Mutating a nanobody against a 2Fe-2S ferredoxin-type protein

The target was a 2Fe-2S ferredoxin-type domain-containing protein from Actinomycetes.

Target sequence: MAKITYVVPENGTERTVEFAEGDDVMTVAVNNDVPGIEGECGGEMNCGTCHVWVGEKWYGSFGEPDWDEGVMLDIVDRAPTSRLGCQLKLCGAHDGIVVTVATGEASS

Starting nanobody, numbered sequentially along the chain: QVQLQESGGGLVQPGGSLRLSCAASGTDEIIILMGWYRQAPGKERELVASIDYRGRARYAESVEGRFTISRDNVKNTLYLQMNSLKPEDTAMYYCRDIVNNSWGQGTQVTVSS

Modelled complex:
């Protein structure tokens, strides 16, 4: 079974969990209680609670964010490698992928 | 590929200080999130501190108030100032480009009288 690792800098933990073909990064995280990924909007891109950073190795495997994702990312302290986890569909080629839970404390 | 090289480890007495450095090379891109990890013998590697490209730092509870992480984006170098060192801080310390999952070779810190 393919695996994804979530790095959670806020609390210093890492979680490696299994995923199935077609799962998205947010749903796998929520189902495995990964801290910092809330999924409040149920994958509708309304709240940005699934913000992750994707490393250079994996970033291109998901395609570029569409316009709607880009608008939401601009609200949630966007970095060059930011994605919303709900938009990132996983497949077998993603086995071993590492994503970082972006910290949600965009103060002021 | 990002290449990371740690330095600054050594032997120090309890209560002493050390400053670790991690030089990053092989990239022109800003590194989004860097961190220091440590691994003591027989234990799992743990995150000690991290700092993002905007300078926002986070610390493990065990080192908060004693350790300070910083970075120099011009030199592409990560630092860890370790004060009030305790024997339980003894470990191999690793620099990591967290988002790209790249690790340095490690530098040994030993706190012993």
């Amino acid at each position: 079974m393919a695996k994804i690792t979530y790095v959670v800098p806020e609390n210093g933990t890492e979680r490696t969990v299994e995923f199935a073909e077609g799962d998205d990064v947010m749903t796998v995280a929520v189902n495995n209680d990964v801290p910092g990924i809330e999924g409040e909007c149920g994958g509708e891109m309304n709240c940005g609670t699934c913000h992750v950073w994707v490393g250079e190795k994996w970033y291109g495997s998901f395609g570029e964010p569409d316009w709607d994702e880009g608008v939401m990312l601009d609200i949630v302290d966007r970095a060059p490698t930011s994605r919303l986890g709900c938009q990132l569909k996983l497949c077998g080629a993603h086995d071993g992928i590492v994503v970082t839970v972006a910290t949600g404390e965009a103060s002021s | 590929q990002v290449q990371l090289q740690e330095s600054g480890g050594g032997l120090v007495q309890p209560g002493g200080s050390l400053r670790l450095s991690c030089a990053a090379s092989g990239t022109d891109e800003i590194i989004i999130l860097m961190g220091w990890y440590r691994q003591a013998p027989g234990k799992e590697r743990e995150l000690v501190a991290s700092i993002d490209y905007r300078g926002r730092a986070r610390y493990a509870e065990s080192v908060e108030g004693r350790f300070t992480i910083s970075r120099d984006n011009v030199k592409n170098t990560l630092y860890l100032q370790m004060n009030s060192l305790k024997p339980e801080d003894t470990a191999m310390y690793y620099c990591r480009d967290i988002v790209n999952n790249s690790w340095g070779q490690g530098t040994q810190v030993t706190v012993s009288s």

All structures and binding outcomes here were computed predictions, and none was measured.

1. The first candidate carried A57R in CDR2 and I98V in CDR3, and was computed to be about level with the starting design. The shorter valine still packed against target V7, while R57 merely grazed target S108, where alanine had made no steady contact. Binder Y53 and R54 added contacts with target D77, to no net benefit. The starting design remained the baseline.

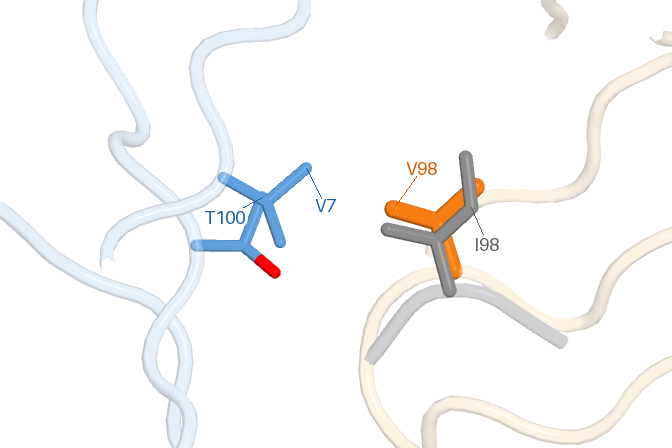
Binder I98V beside target V7 and T100, with the old side chain gray, the new one orange and target residues blue. In every panel, a dashed line is a polar contact in that particular model; a bond that most other predictions lack is treated as absent in the text.

2. S50K and R56D, both in CDR2, had a strongly negative predicted effect and were dropped. The candidate could not be placed reliably on the target. S50 had made no steady contact, but R56 had formed a salt bridge with target D77. An aspartate there might have repelled that acid, although the long lysine at 50 could also have been responsible.

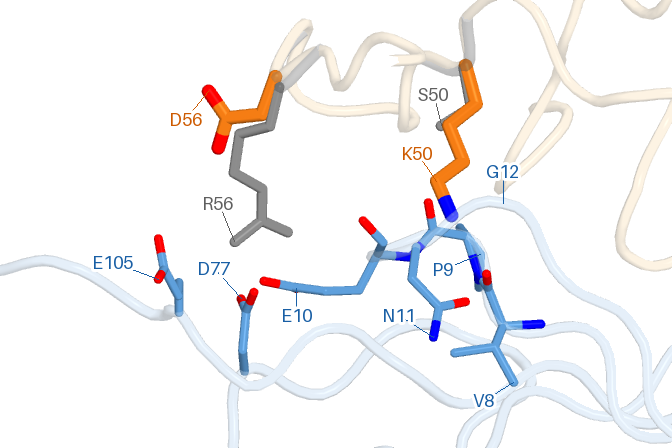
Binder R56D and S50K, laid onto the earlier design's pose, with target V8 to G12, D77 and E105.

3. Pairing I32L in CDR1 with R96K in CDR3 was computed to be highly unfavorable, and the baseline stood. I32 had packed against target W53, A79 and P80, and R96 had formed a salt bridge with target E14. No dependable pose emerged, so it was unclear whether leucine's different branching or lysine's smaller charged group mattered more.

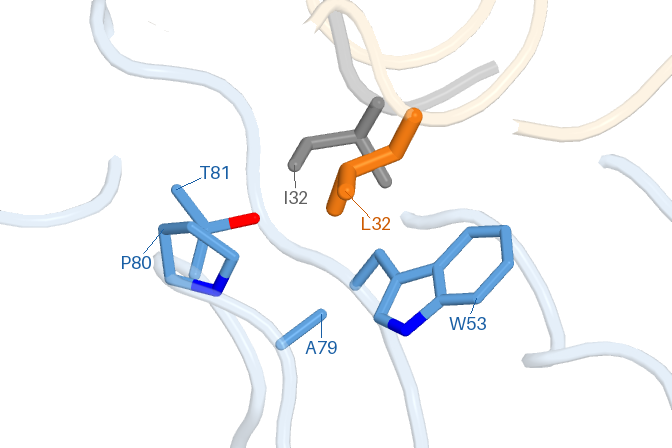
Binder I32L with target W53, A79, P80 and T81.

4. For V99R alone, in CDR3, the predicted effect was sharply negative, and valine was retained. It had rested against target W53 and T100, whereas the arginine candidate had no well-defined binding position. A site suited to a short, nonpolar side chain probably could not accommodate a long, charged one.

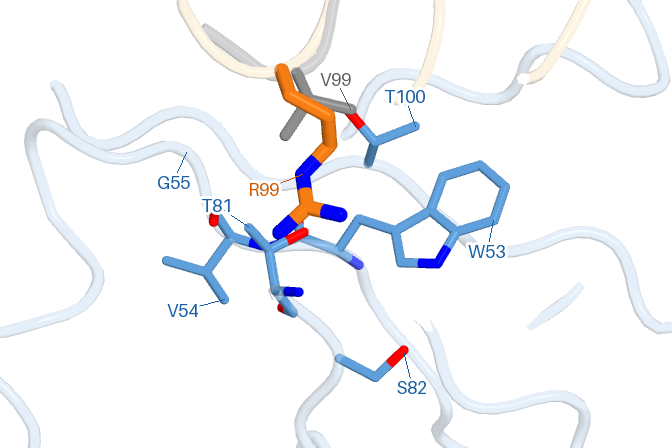
Binder V99R, laid onto the earlier design's pose, among target W53, V54, G55, T81, S82 and T100.

5. R56Q in CDR2 with N100V in CDR3 was computed to be very unfavorable and was discarded. Glutamine lacked the charge with which R56 had engaged target D77, and valine lacked the amide of N100, a residue that had hydrogen-bonded to the backbone of target E56. The pose became uncertain, and neither change could be singled out.

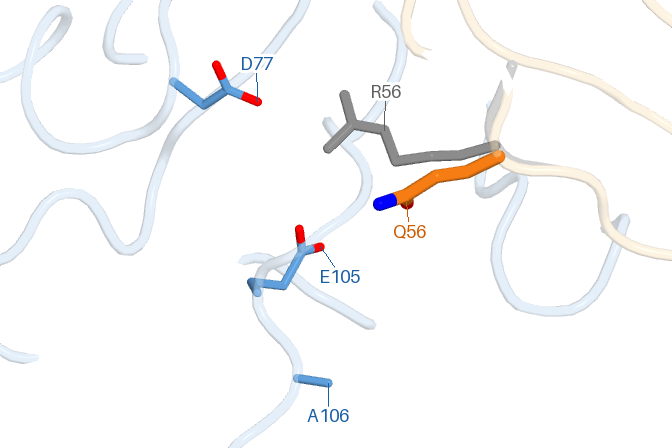
Binder R56Q near target D77, E105 and A106.

6. The predicted effect of I32T in CDR1 with R54K in CDR2 was positive, and this candidate became the baseline. Threonine kept isoleucine's packing on target W53 and exchanged the contacts with A79 and P80 for a hydrogen bond to T81. Lysine preserved arginine's salt bridge with target D77 and also packed against it. Nearby, binder V99 reached target T81 and binder Y53 bonded to the backbone of D77. A small hydroxyl-bearing residue plausibly suited this partly polar patch, but the two mutations shared the result.

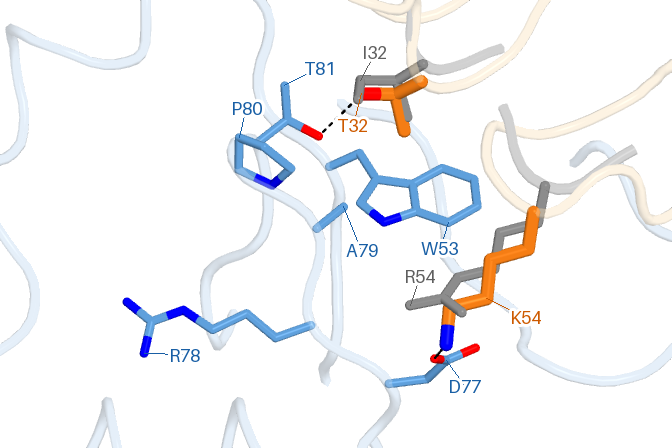
Binder I32T and R54K with target W53 and D77 to T81.

7. Y53W and A57R, together in CDR2, were computed to be favorable, and both entered the baseline. Binder Y53 had packed on target W53, R78 and A79 and hydrogen-bonded to the backbone of D77. The new tryptophan gave up that bond and lay against target W53, D77 and A79. A57 had only brushed target A106, and R57 made no lasting contact. The broader ring may have covered the surface better, though it was not tested alone.

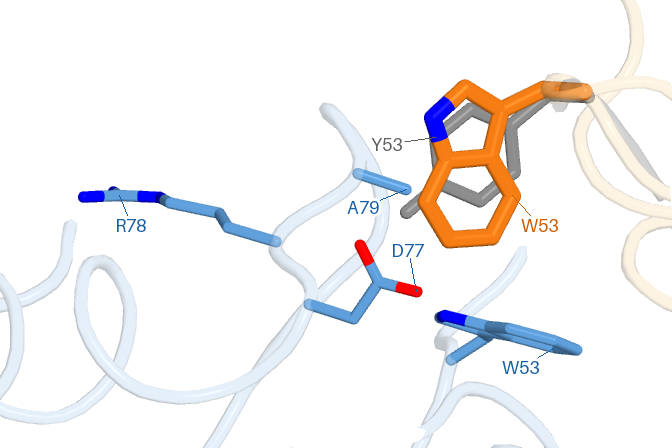
Binder Y53W against target W53, D77, R78 and A79.

8. With R58K in CDR2 and N101D in CDR3, the predicted effect was neutral, and neither was adopted. Lysine maintained the salt bridge with target E10 and packed against it, suggesting that either basic residue could serve. Position 101 had only marginal contact with target V98 before and after, which may explain why the added charge was tolerated.

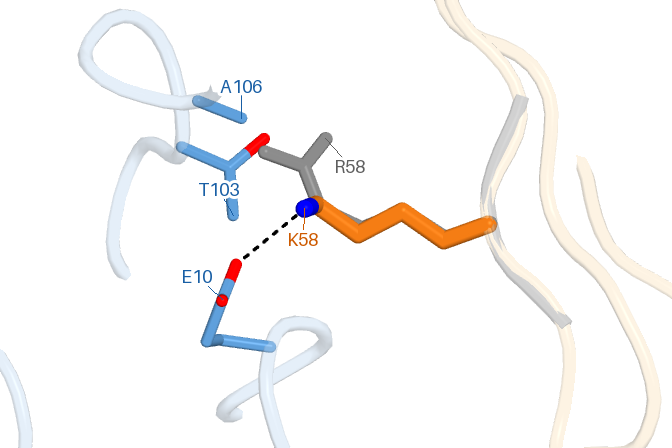
Binder R58K with target E10, T103 and A106.

9. A candidate combining T32L in CDR1 with R58K was computed to be strongly unfavorable, leaving the baseline unchanged. Leucine packed on target A79 and P80 but lost threonine's contact with W53 and its hydrogen bond to T81. Binder V99 also came away from target V54 and T81. Since K58 again paired with target E10 and had been tolerated in candidate 8, leucine was the likelier cause.

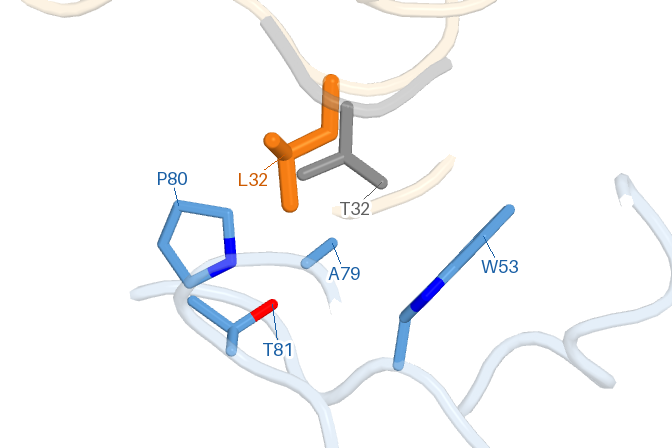
Binder T32L with target W53, A79, P80 and T81.

10. W53R in CDR2 and N100G in CDR3 gave a markedly negative predicted effect and were set aside. Arginine touched target A79 and hydrogen-bonded to the backbone of R78, but did not reproduce the ring's packing on target W53 and D77. Glycine lost the bond to the backbone of target E56 and scarcely reached G55. Either loss could have contributed.

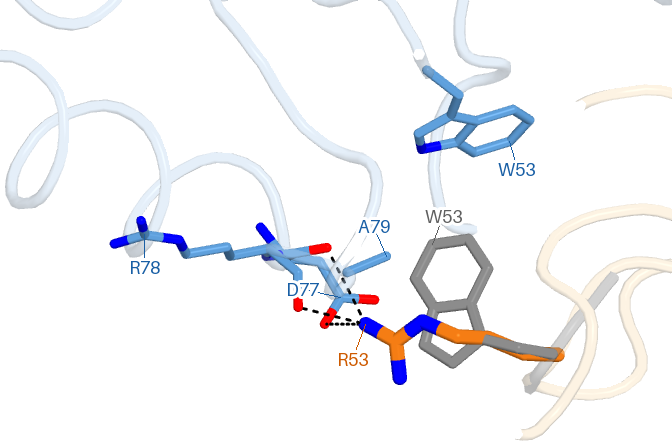
Binder W53R with target W53, D77, R78 and A79.

11. The single CDR1 mutation I30F was computed to be favorable and joined the baseline. Isoleucine had made no steady contact, whereas phenylalanine packed on target P80. Aromatic rings often sit well against proline, and this added contact probably accounted for the gain. The improvement came even though binder E29 now lay against target E56, bringing two negative charges close together.

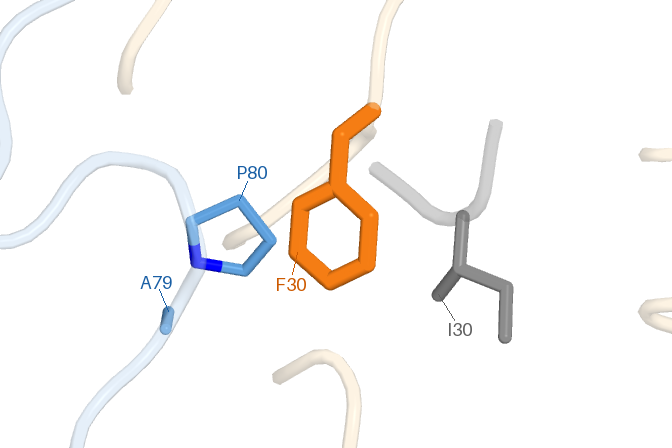
Binder I30F near target A79 and P80, with the old binder laid onto the new pose.

12. When W53F in CDR2 was joined with R96N in CDR3, the predicted effect was negative, and the baseline was kept. Phenylalanine touched the same target residues as tryptophan now did: W53, D77, R78 and A79. Asparagine, however, did not replace the salt bridge with target E14. Binder K54 lost its own bridge to target D77, and binder L47 and I98 parted from target P9 and V7, respectively. A new hydrogen bond from binder D52 to target T103 apparently did not compensate.

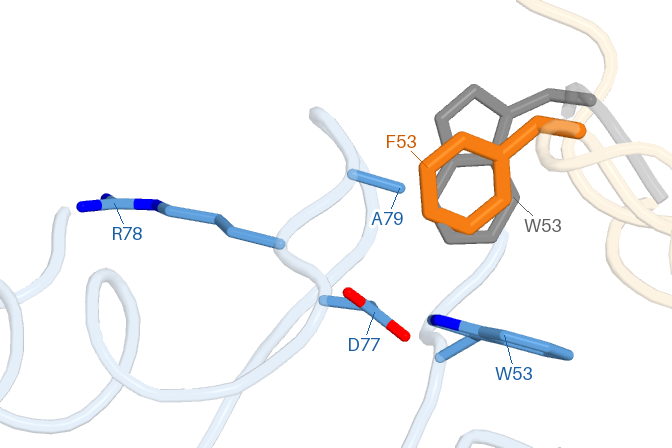
Binder W53F with target W53, D77, R78 and A79.

13. R56K by itself, in CDR2, was computed to make little difference, so arginine stayed. The salt bridge with target D77 disappeared, and lysine found no other steady partner. That bridge thus seemed dispensable in this baseline, where binder K54 also paired with D77. Its loss alone was therefore a doubtful explanation for candidates 2 and 5, which had also removed the positive charge and altered a second position.

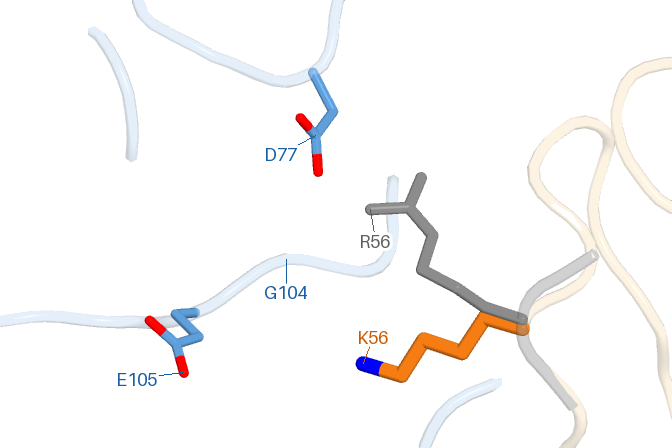
Binder R56K near target D77, G104 and E105.

14. Two CDR3 mutations, R96F and N100K, had a severely negative predicted effect and were not carried forward. They replaced the residues that had formed the salt bridge with target E14 and the hydrogen bond to the backbone of E56. Phenylalanine could not pair with an acid, and lysine was much longer than asparagine, but without a trustworthy pose their roles remained unresolved.

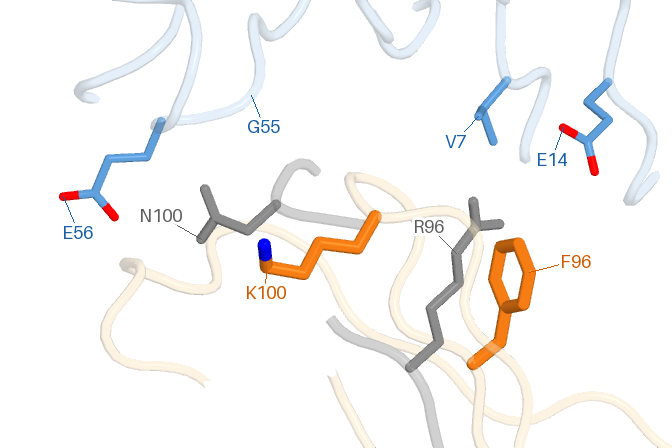
Binder R96F and N100K with target V7, E14, G55 and E56.

15. W53S with R58Y, both in CDR2, was computed to be unfavorable, and the baseline held. Serine lost all of tryptophan's packing on target W53, D77, R78 and A79. Tyrosine spread across target P9, E10, N11 and G12, where arginine in this baseline had packed only on E10. Wider coverage of that loop apparently did not offset losing the ring at 53, although tyrosine's own effect was unknown.

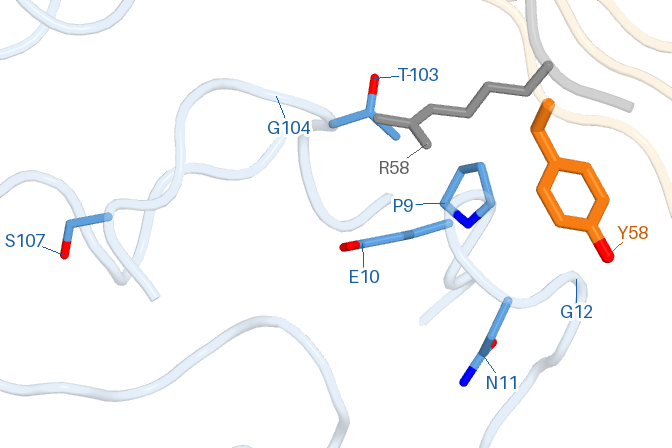
Binder R58Y with target P9 to G12, T103, G104 and S107.

16. The predicted effect of E29L and T32I, both in CDR1, was strongly negative, and the pair was rejected. L29 still packed on target E56 and removed the like-charge pairing. I32 packed on target W53, A79 and P80 but lacked the hydrogen bond to T81, and binder V99 lost contact with T81 too. The echo of candidate 9 suggested that threonine's hydroxyl mattered, though a cost from E29L could not be excluded.

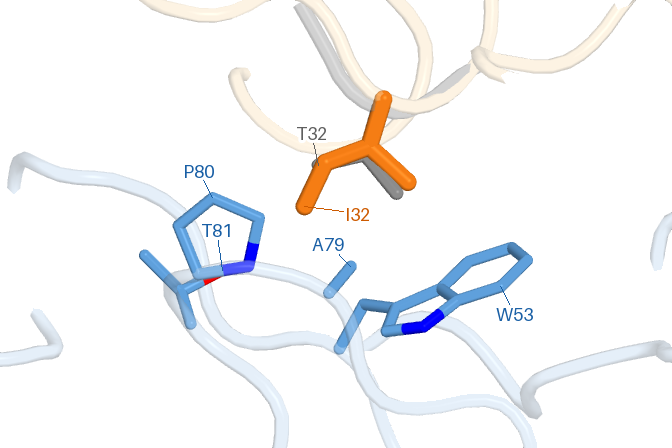
Binder T32I with target W53, A79, P80 and T81.

17. R96S, made alone in CDR3, was computed to be highly unfavorable and was not kept. Serine lost the salt bridge with target E14 and made no steady contact. CDR1 contacts changed as well: binder F30 left target P80 for E56, Y59 and T81, and binder E29 left E56. This suggested that arginine helped hold the whole binder in position. The contacts did not clearly explain why the asparagine-bearing candidate 12 had suffered less.

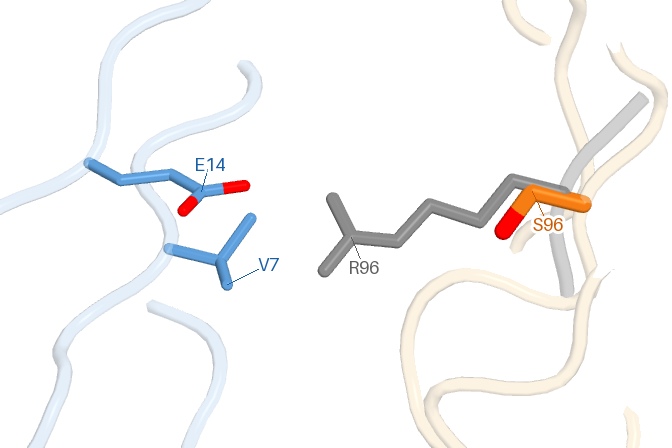
Binder R96S with target V7 and E14.

The best design overall was candidate 11, carrying I30F, I32T, Y53W, R54K and A57R. It was computed to be far more favorable than the starting nanobody, with moderate confidence in the predicted interface.

Final sequence: QVQLQESGGGLVQPGGSLRLSCAASGTDEFITLMGWYRQAPGKERELVASIDWKGRRRYAESVEGRFTISRDNVKNTLYLQMNSLKPEDTAMYYCRDIVNNSWGQGTQVTVSS

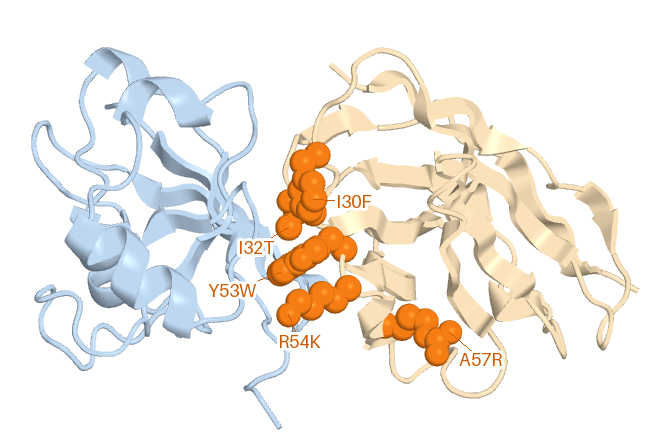
The final complex, with the target pale blue, the binder pale orange and side chains that differ from the start as orange spheres.

For this target, the predictions favored close packing around its W53 and its D77 to T81 loop. On the binder, that meant phenylalanine at 30 against target P80, threonine at 32 bonding to T81, an aromatic ring such as tryptophan at 53, and compact valine at 99. Binder L33, framework L47 and I98 added nonpolar contacts around target V7 and P9, and valine appeared acceptable at 98.

The predictions also favored basic residues facing the target's acids, above all arginine at 96 opposite E14, since every candidate that replaced it fared worse, even with lysine. Lysine at 54 paired with target D77, and either arginine or lysine served at 56 and 58. Asparagine at 100, bonded to the backbone of target E56, appeared worth keeping, although it was never changed alone.

The clearest changes to avoid were arginine at 99 and serine at 96, each predicted to be very costly by itself. Paired mutations also argued, less directly, against leucine or isoleucine in place of threonine at 32, loss of the ring at 53, and loss of the positive charge at 56.